Q: Which surface of the terminase does this 91-residue minibinder cover? Here are the sequences.

Target: MTWEQGEKDLCLVNIPPEHAKTTSITINYTLYRLAMDPNLRVIIVSKSQSMARKMLYAIKSRLTHPKYSDFQFAYGPPGGYQANSEAWNADRIYLSDDIRDSGEKDPSVEALGIGSHVYGARADLVICDDVVDMSNAHRFDEQIDWIQAELMSRISANGTMLIVGTRLAPRDLYSEIRDEKRYPEEDSPWSYLSMPAVLEFADDPADWKTPPRMYADA

Starting binder: SRSRFIYVDLMSEEDRKEVLEELMEEMDRLLDELPEDAARIIEKQYEKIEKLLEEAEKNPDDEEAMIAVILLLIQLVIDARRILRRERRRR

Co-folded model of the target and the binder:
Amino acid sequence: MTWEQGEKDLCLVNIPPEHAKTTSITINYTLYRLAMDPNLRVIIVSKSQSMARKMLYAIKSRLTHPKYSDFQFAYGPPGGYQANSEAWNADRIYLSDDIRDSGEKDPSVEALGIGSHVYGARADLVICDDVVDMSNAHRFDEQIDWIQAELMSRISANGTMLIVGTRLAPRDLYSEIRDEKRYPEEDSPWSYLSMPAVLEFADDPADWKTPPRMYADA
Amino acid sequence: SRSRFIYVDLMSEEDRKEVLEELMEEMDRLLDELPEDAARIIEKQYEKIEKLLEEAEKNPDDEEAMIAVILLLIQLVIDARRILRRERRRR
């Protein structure tokens, strides 16, 4: 009950183009977050299940392969990140119960393709990495519907959704998910995908901490 | 709902520098406003991020390292704001 009353944030980040850069950013950011909080639950969403699995494979490599032993030595348990893991497969991993709460039933990292149907796992962080490209940018209605129907309910109280990618079209997921017309007044203005919130510490929208610079006047 | 929408443009080096400056100014403001116990917890995390920032600044051509540090800082600002809002509601 109390976890449902917590705050959720949606963060959209526009970065330089190139799939390899977005993938490297997501892999390293996820690793840093897990190093800082081994109990974190992460869902990585990509444009396809295959791409999401590739990102998870890279994360698994950094957590277990001897060539990345500096990271493992600095942050991991003595037996390694995989020791006694509940699952370590292509779609999801559980960090060792030597460093993670053994009672936590949801994965440490789960890989999803956008639009897939996935049972019940909850997350503290959902990263949508480069889910928009030139071939699917026009399908923003489907992408928004999937985010609302499948991902928003999986984000825990005080969780964050992070959407990282490059704007490639005037109308795409990034522009459309922010459109006020998608959130009519009959649907509470406090829906999971609400319009940019006025900060409690600044009542004037011009004082918003991270106003959309690309979209501030749009 | 308490969902909030944040947009950040990190396309250019100039954008990243400006965003970084704004985030660090917000962190300074939040640390001044947070209760002492919460401020100490957030400040420890901020110090770790500042160390990573110093390392990223040594290799300015490594855009990926800088962007990763900015993402960590965005999350810390989010976390600090959540704590401050919870404290305000208790009053």

A: It covers an exposed strand and a neighboring helix. The binder's strand pairs with target K8 to N14, while its third helix lies along target K21 to R33. All structures and binding outcomes here are computed, not measured. Each mutant is compared with the template, the best design so far.

Q: What does E18Y+E63D+I67E do? Binder E18 has no steady contact, E63 forms a salt bridge with target K21, and I67 rests on target I15 and I25.

A: Predicted binding is much weaker. D63 loses the bridge, and E67 keeps only target I25. Putting a charge on that nonpolar patch probably contributes.

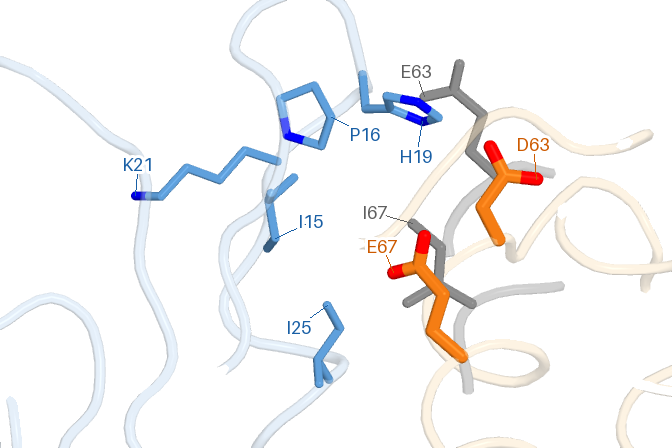
I67E and E63D near target I15, K21 and I25, with old side chains gray, new ones orange and target residues blue. Dashes in these pictures mark polar contacts in a single prediction; the text counts only contacts that most of the models share.

Q: And L23Y+E26Y+R29I+R82D? Only R82 engages the target, pairing with its D9 and bonding to its N158 and G159 backbone.

A: This gives far weaker predicted binding. Y26 reaches target M195, but D82 sits beside target D9, likely turning attraction into repulsion.

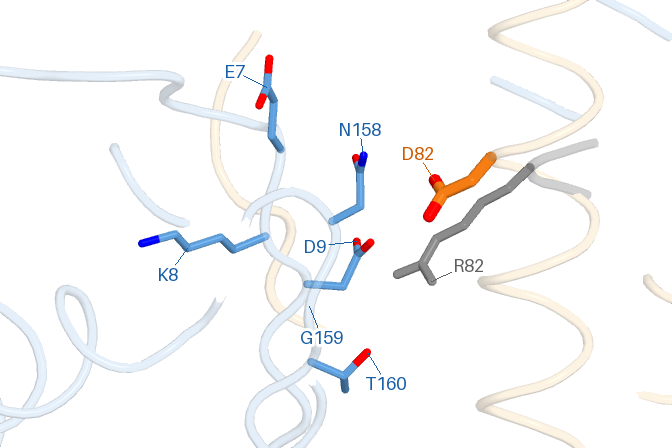
R82D near target D9, N158 and G159.

Q: What about R2G+S3I+V8A? R2 touches target E7, S3 grazes target K8 and S191, and V8 pairs with the target strand.

A: Predicted binding is stronger, and this becomes the template. The pose shifts, I3 meets target M152 and W190, and A8 keeps the pairing. The added hydrophobic contact plausibly helps, though no replacement is isolated.

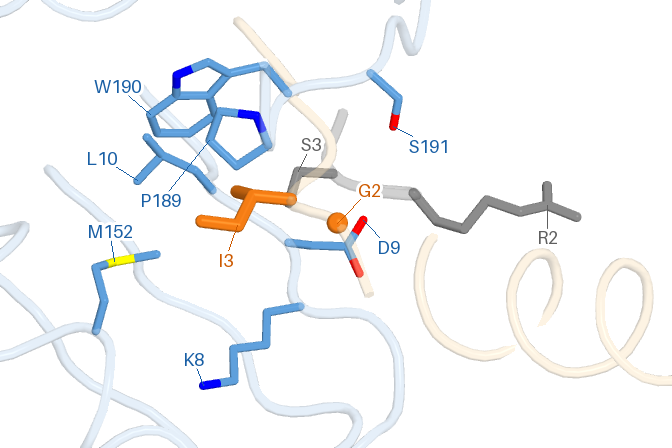
S3I and R2G near target K8, M152 and W190.

Q: How about R4N+D9N+E22Y+E64P? On the target, R4 bridges to E7, binder D9 brushes N14, E22 touches P196, and E64 meets K21, S24 and I25.

A: Predicted binding becomes much weaker. The binder sits differently, with N4 at target W208 and N9 at target S24 and N28. Proline may disturb the third helix.

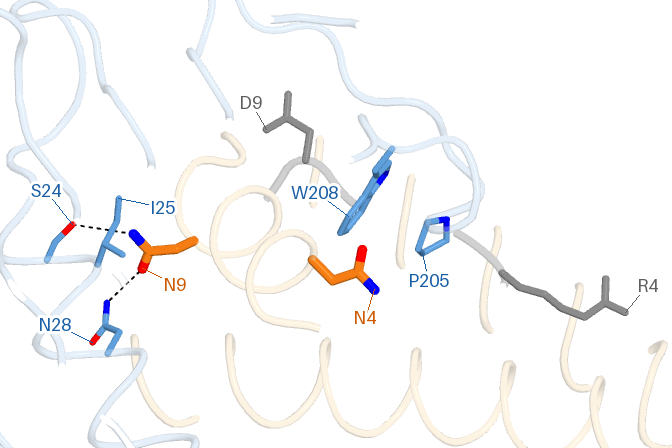
R4N and D9N near target S24, N28 and W208, with the old binder overlaid on the new pose.

Q: What happens with F5Y+E22F+I74F? F5 lies against target L10, I177 and W190, E22 against target P196, and I74 against target C11.

A: It is far weaker in predicted binding. Y5 trades target I177 for Y183 and P189, F22 has no steady partner, and F74 stays on target C11. The added hydroxyl may suit that nonpolar site poorly.

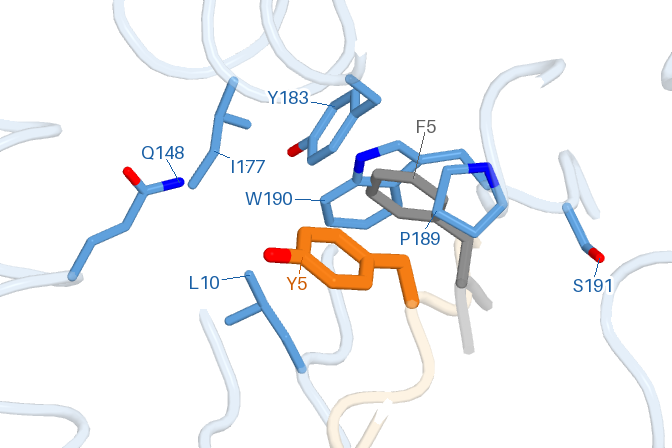
F5Y near target I177, Y183 and W190.

Q: And R4N+Y7F+A8V? R4 bridges to target E7, Y7 hydrogen-bonds to target N14, and A8 pairs through its backbone.

A: Predicted binding is about the same, so the template stays. The bridge and Y7's hydrogen bond go, but strand pairing survives, suggesting that the backbone matters more here.

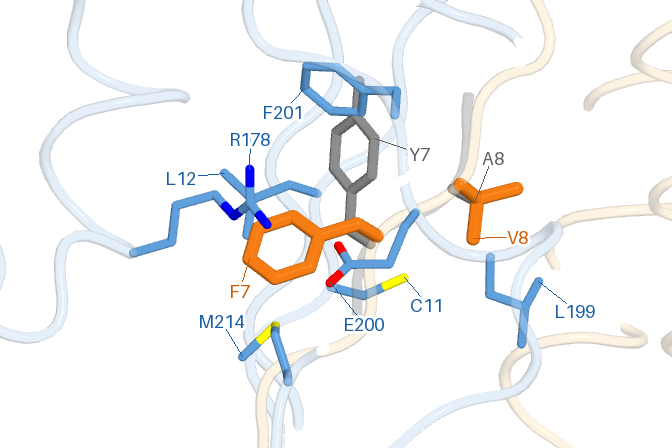
Y7F and A8V near target L12, R178 and F201.

Q: What of I6Y+L52N+L72F? I6 pairs with the target strand, L52 touches target Y32, and L72 meets target Y29, Y32 and R33.

A: Much weaker binding is predicted. Y6 keeps its partners, but N52 hardly reaches target Y32 and F72 loses target R33. Looser packing along the target helix is a possible cause.

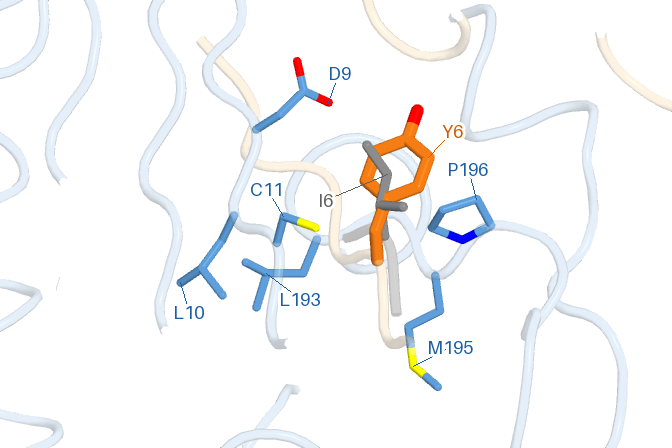
I6Y near target D9, L10 and C11.

Q: How does F5Y+E63F+L72I fare? F5 contacts target I177, E63 bridges to target K21, and L72 reaches target R33.

A: Predicted binding is far weaker. All three interactions disappear, although F63 still leans on target K21. Both F5Y mutants shift toward target Y183, hinting at a poorer fit, but neither isolates it.

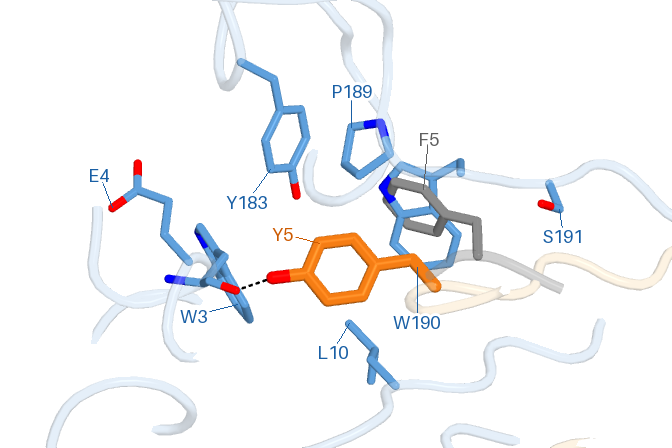
F5Y near target L10, Y183 and P189.

Q: And I6T+D9N+Q75P? I6 pairs with target L10 and L12, binder D9 skims target N14, and Q75 hydrogen-bonds to target R33 and T160.

A: Predicted binding is much weaker, and the binder cannot be placed reliably. Proline in the middle of the third helix could break its shape.

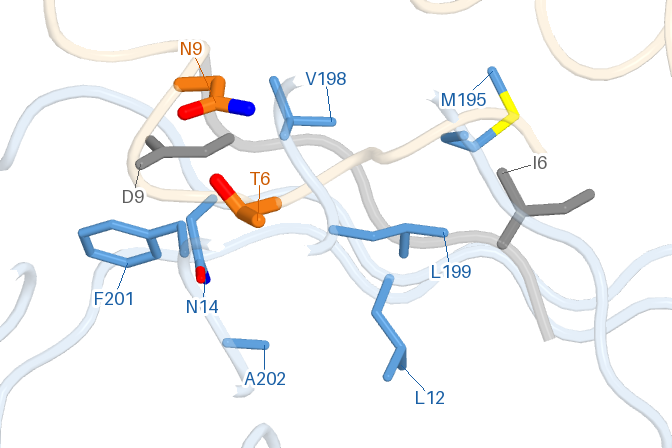
I6T and D9N near target L12 and N14, overlaid on the template's pose.

Q: What about A8V+D9R+E64D+Q75M? Binder A8 and D9 lie by the target strand, E64 by its helix, and Q75 bonds to target R33 and T160.

A: The result is far weaker predicted binding. D64 gains a hydrogen bond to target H19, while M75 rests on target Y29 and T160 without glutamine's bonds. Losing those may be the cost.

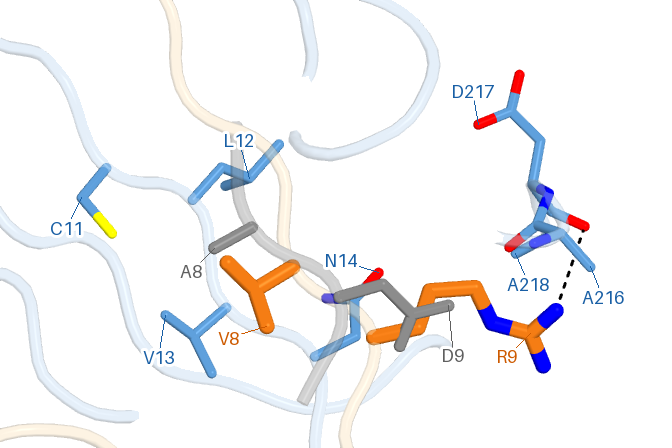
A8V and D9R near target L12, V13 and N14.

Q: And A8V+M11E+E18G+Q75A? A8 pairs with the target strand, M11 touches target N14 and I15, E18 is free, and Q75 holds target R33 and T160.

A: Again, predicted binding is much weaker. E11 and A75 scarcely reach the target. Every mutant replacing Q75 fares badly, suggesting its amide matters, though glycine could also loosen the first helix.

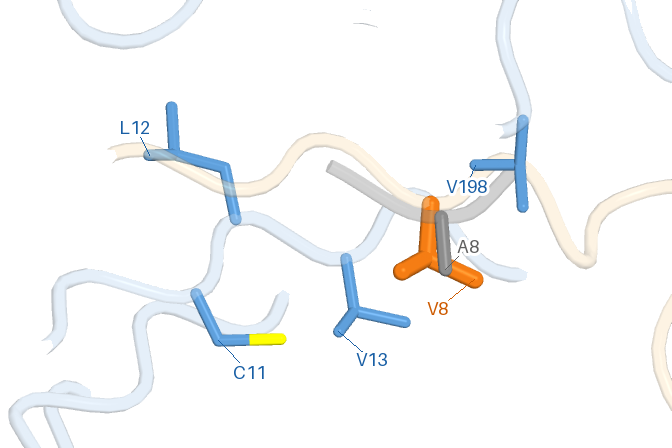
A8V near target C11, L12 and V13.

Q: What does I3V+F5L+L10Q+E63I do? I3 and F5 share target W190, binder L10 bonds to the backbone of target N14, and E63 bridges to target K21.

A: It makes predicted binding far weaker. V3 and L5 now bond to target S191, Q10 loses contact, and part of the original pairing opens. The smaller side chains may let the strand slip.

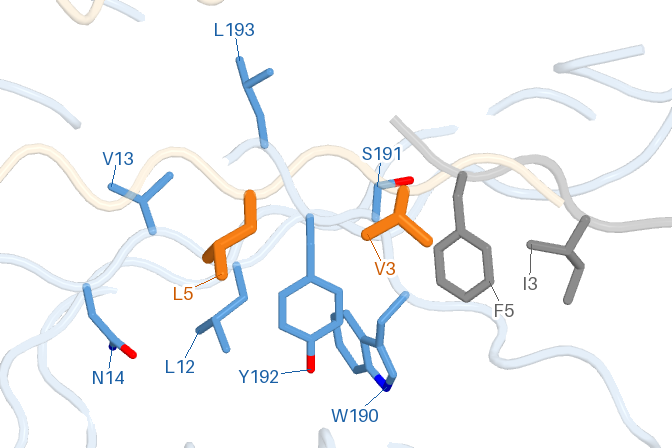
F5L and I3V near target L12, W190 and S191, with the old binder overlaid on the new pose.

Q: How about I3L+V19L+L52A+E63S? I3 touches target M152 and W190, V19 is free, L52 meets target Y32, and E63 pairs with target K21.

A: Predicted binding comes out much weaker. L19 gains target M195, but the other three positions lose their partners, which probably outweighs that gain.

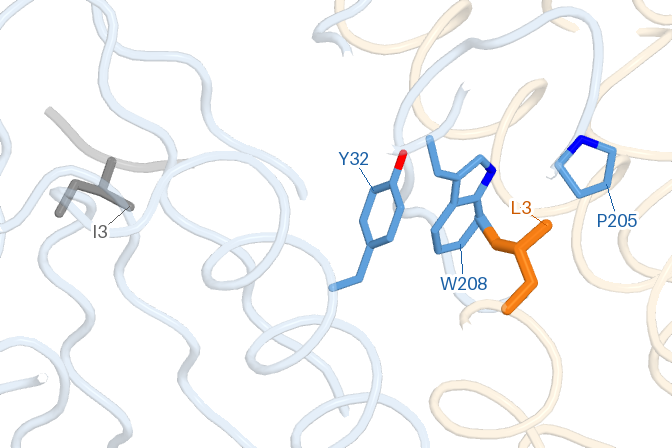
I3L near target P205 and W208, with the old binder overlaid on the new pose.

Q: And R4N+A8V+E22F? R4 bridges to target E7, A8 pairs with the target strand, and E22 touches target P196.

A: Predicted binding is essentially unchanged, and the template stays. N4 hydrogen-bonds to target E7 and D9, while V8 and F22 both reach target L199. The new packing may offset small losses, such as binder F5 leaving target I177.

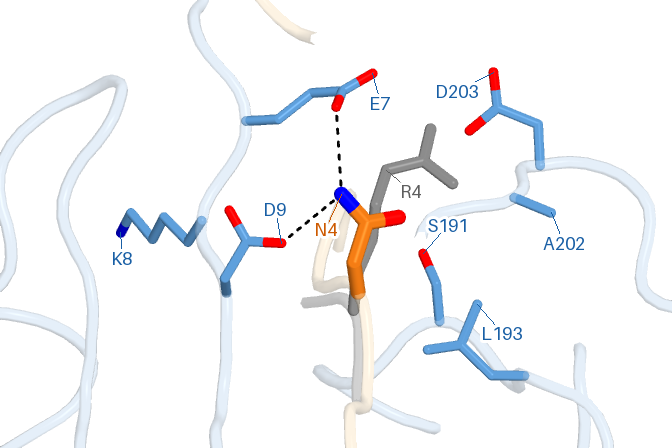
R4N near target E7, K8 and D9.

Q: What of I3V+Y7F+L71M+R82F? I3 meets target W190, Y7 bonds to target N14, L71 sits among target V13, Y29 and L162, and R82 bridges to target D9.

A: Far weaker binding is predicted, with no dependable placement to explain it. Phenylalanine cannot supply R82's salt bridge, making it one suspect.

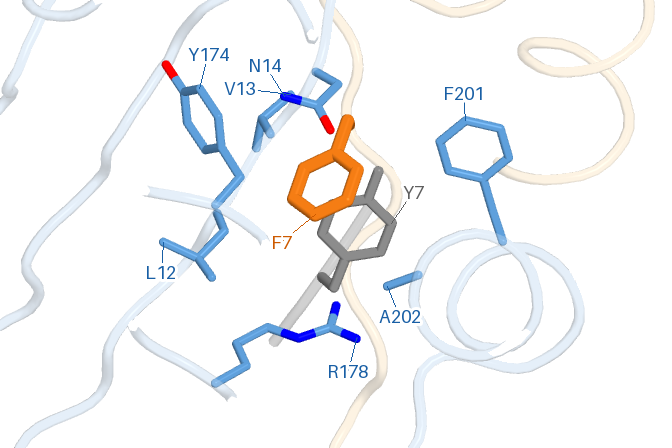
Y7F near target L12, N14 and R178, overlaid on the template's pose.

Q: And I3K+Y7F+E64Y? I3 contacts target M152 and W190, Y7 target L12, N14 and R178, and E64 target K21, S24 and I25.

A: Predicted binding is much weaker. K3 and F7 only graze the target, Y64 keeps just target S24, and binder E63 loses its bridge. Lysine's charge likely suits the hydrophobic patch poorly.

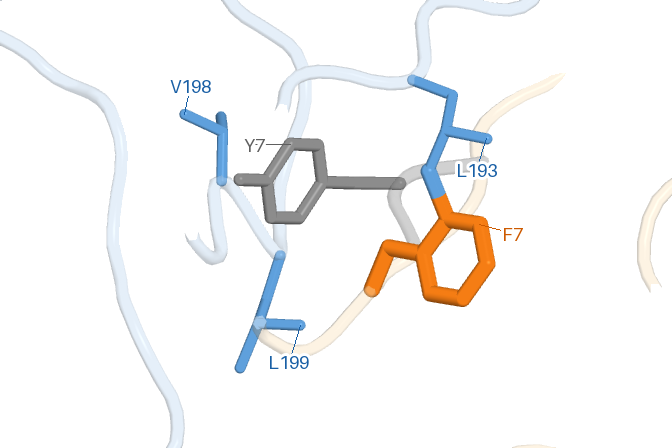
Y7F near target L193, V198 and L199, with the old binder overlaid on the new pose.

Q: How does A8V+E22H+L72M+R82K fare? A8 pairs with the target strand, E22 touches target P196, L72 lies on the target helix, and R82 bridges to target D9.

A: Predicted binding holds about level, leaving the template in place. H22 meets target V198, M72 adds target M36, and K82 keeps the bridge. Conserving nonpolar character at 72 and charge at 82 seems sufficient.

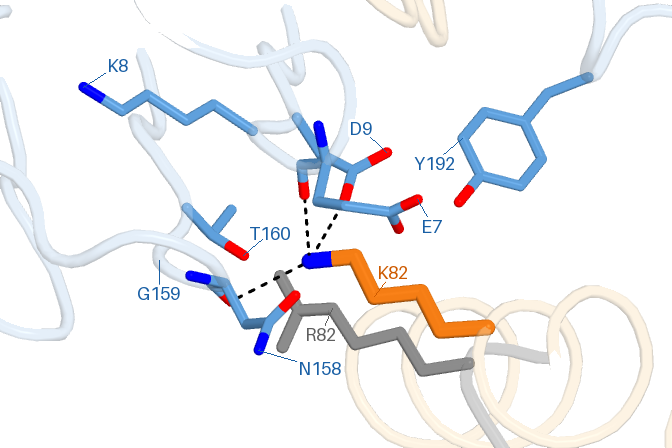
R82K near target E7, D9 and N158.

Q: What about A8V+M11Q+E22F+A68T? A8 pairs with the target strand, M11 touches target N14 and I15, E22 target P196, and A68 target Y29.

A: Predicted binding is stronger, making this the template. V8 and F22 meet target L199, F22 also covers target F201, T68 adds target N28, and Q11 keeps its partners. Broader packing may explain it, but A8V+E22F brings no gain alongside R4N, so the credit belongs to the combination.

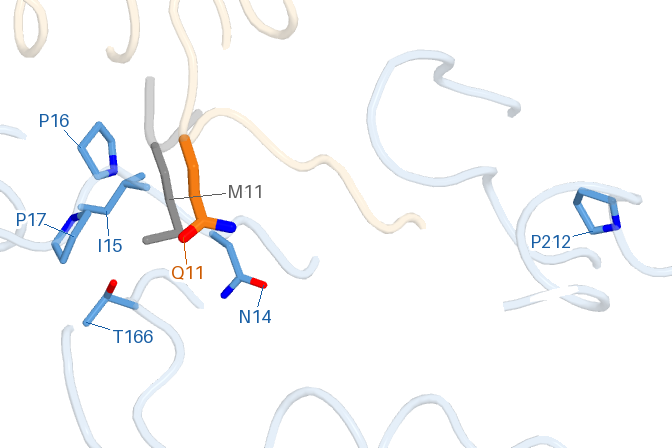
M11Q near target N14, I15 and P16.

Q: Which design is best overall?

A: That template, with far stronger predicted binding than the start and a confidently modelled interface. It carries R2G+S3I+M11Q+E22F+A68T, with position 8 back to valine.

Final binder: SGIRFIYVDLQSEEDRKEVLEFLMEEMDRLLDELPEDAARIIEKQYEKIEKLLEEAEKNPDDEEAMITVILLLIQLVIDARRILRRERRRR

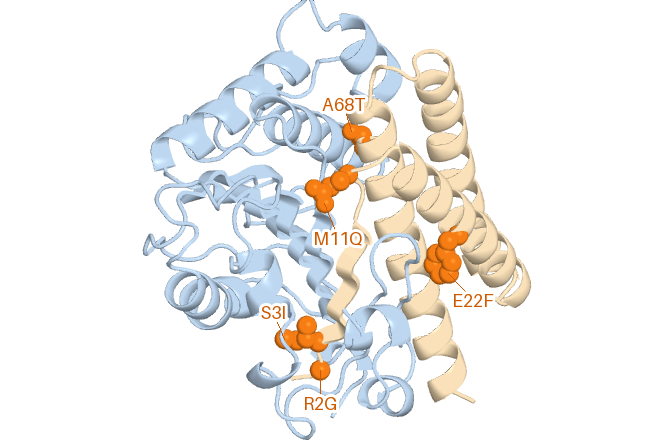
The final complex, with the target pale blue, the binder pale orange and side chains that differ from the start as orange spheres.

Q: What does this target want from a binder?

A: The predictions favor a strand paired with target K8 to N14, with binder I3 and F5 on the nonpolar patch around target M152, I177 and W190. Binder V8 and an aromatic residue at 22 can extend the packing toward target L199 and F201.

On the binder's third helix, they favor nonpolar side chains at 67, 71 and 72, glutamine at 75 for target R33 and T160, glutamate at 63 for target K21, and a positive charge at 82 for target D9.

Because the replacements come in groups, these preferences are inferences. The likely things to avoid in the binder are charges at 3 or 67, tyrosine at 5, an acidic or aromatic residue at 82, and proline in the third helix.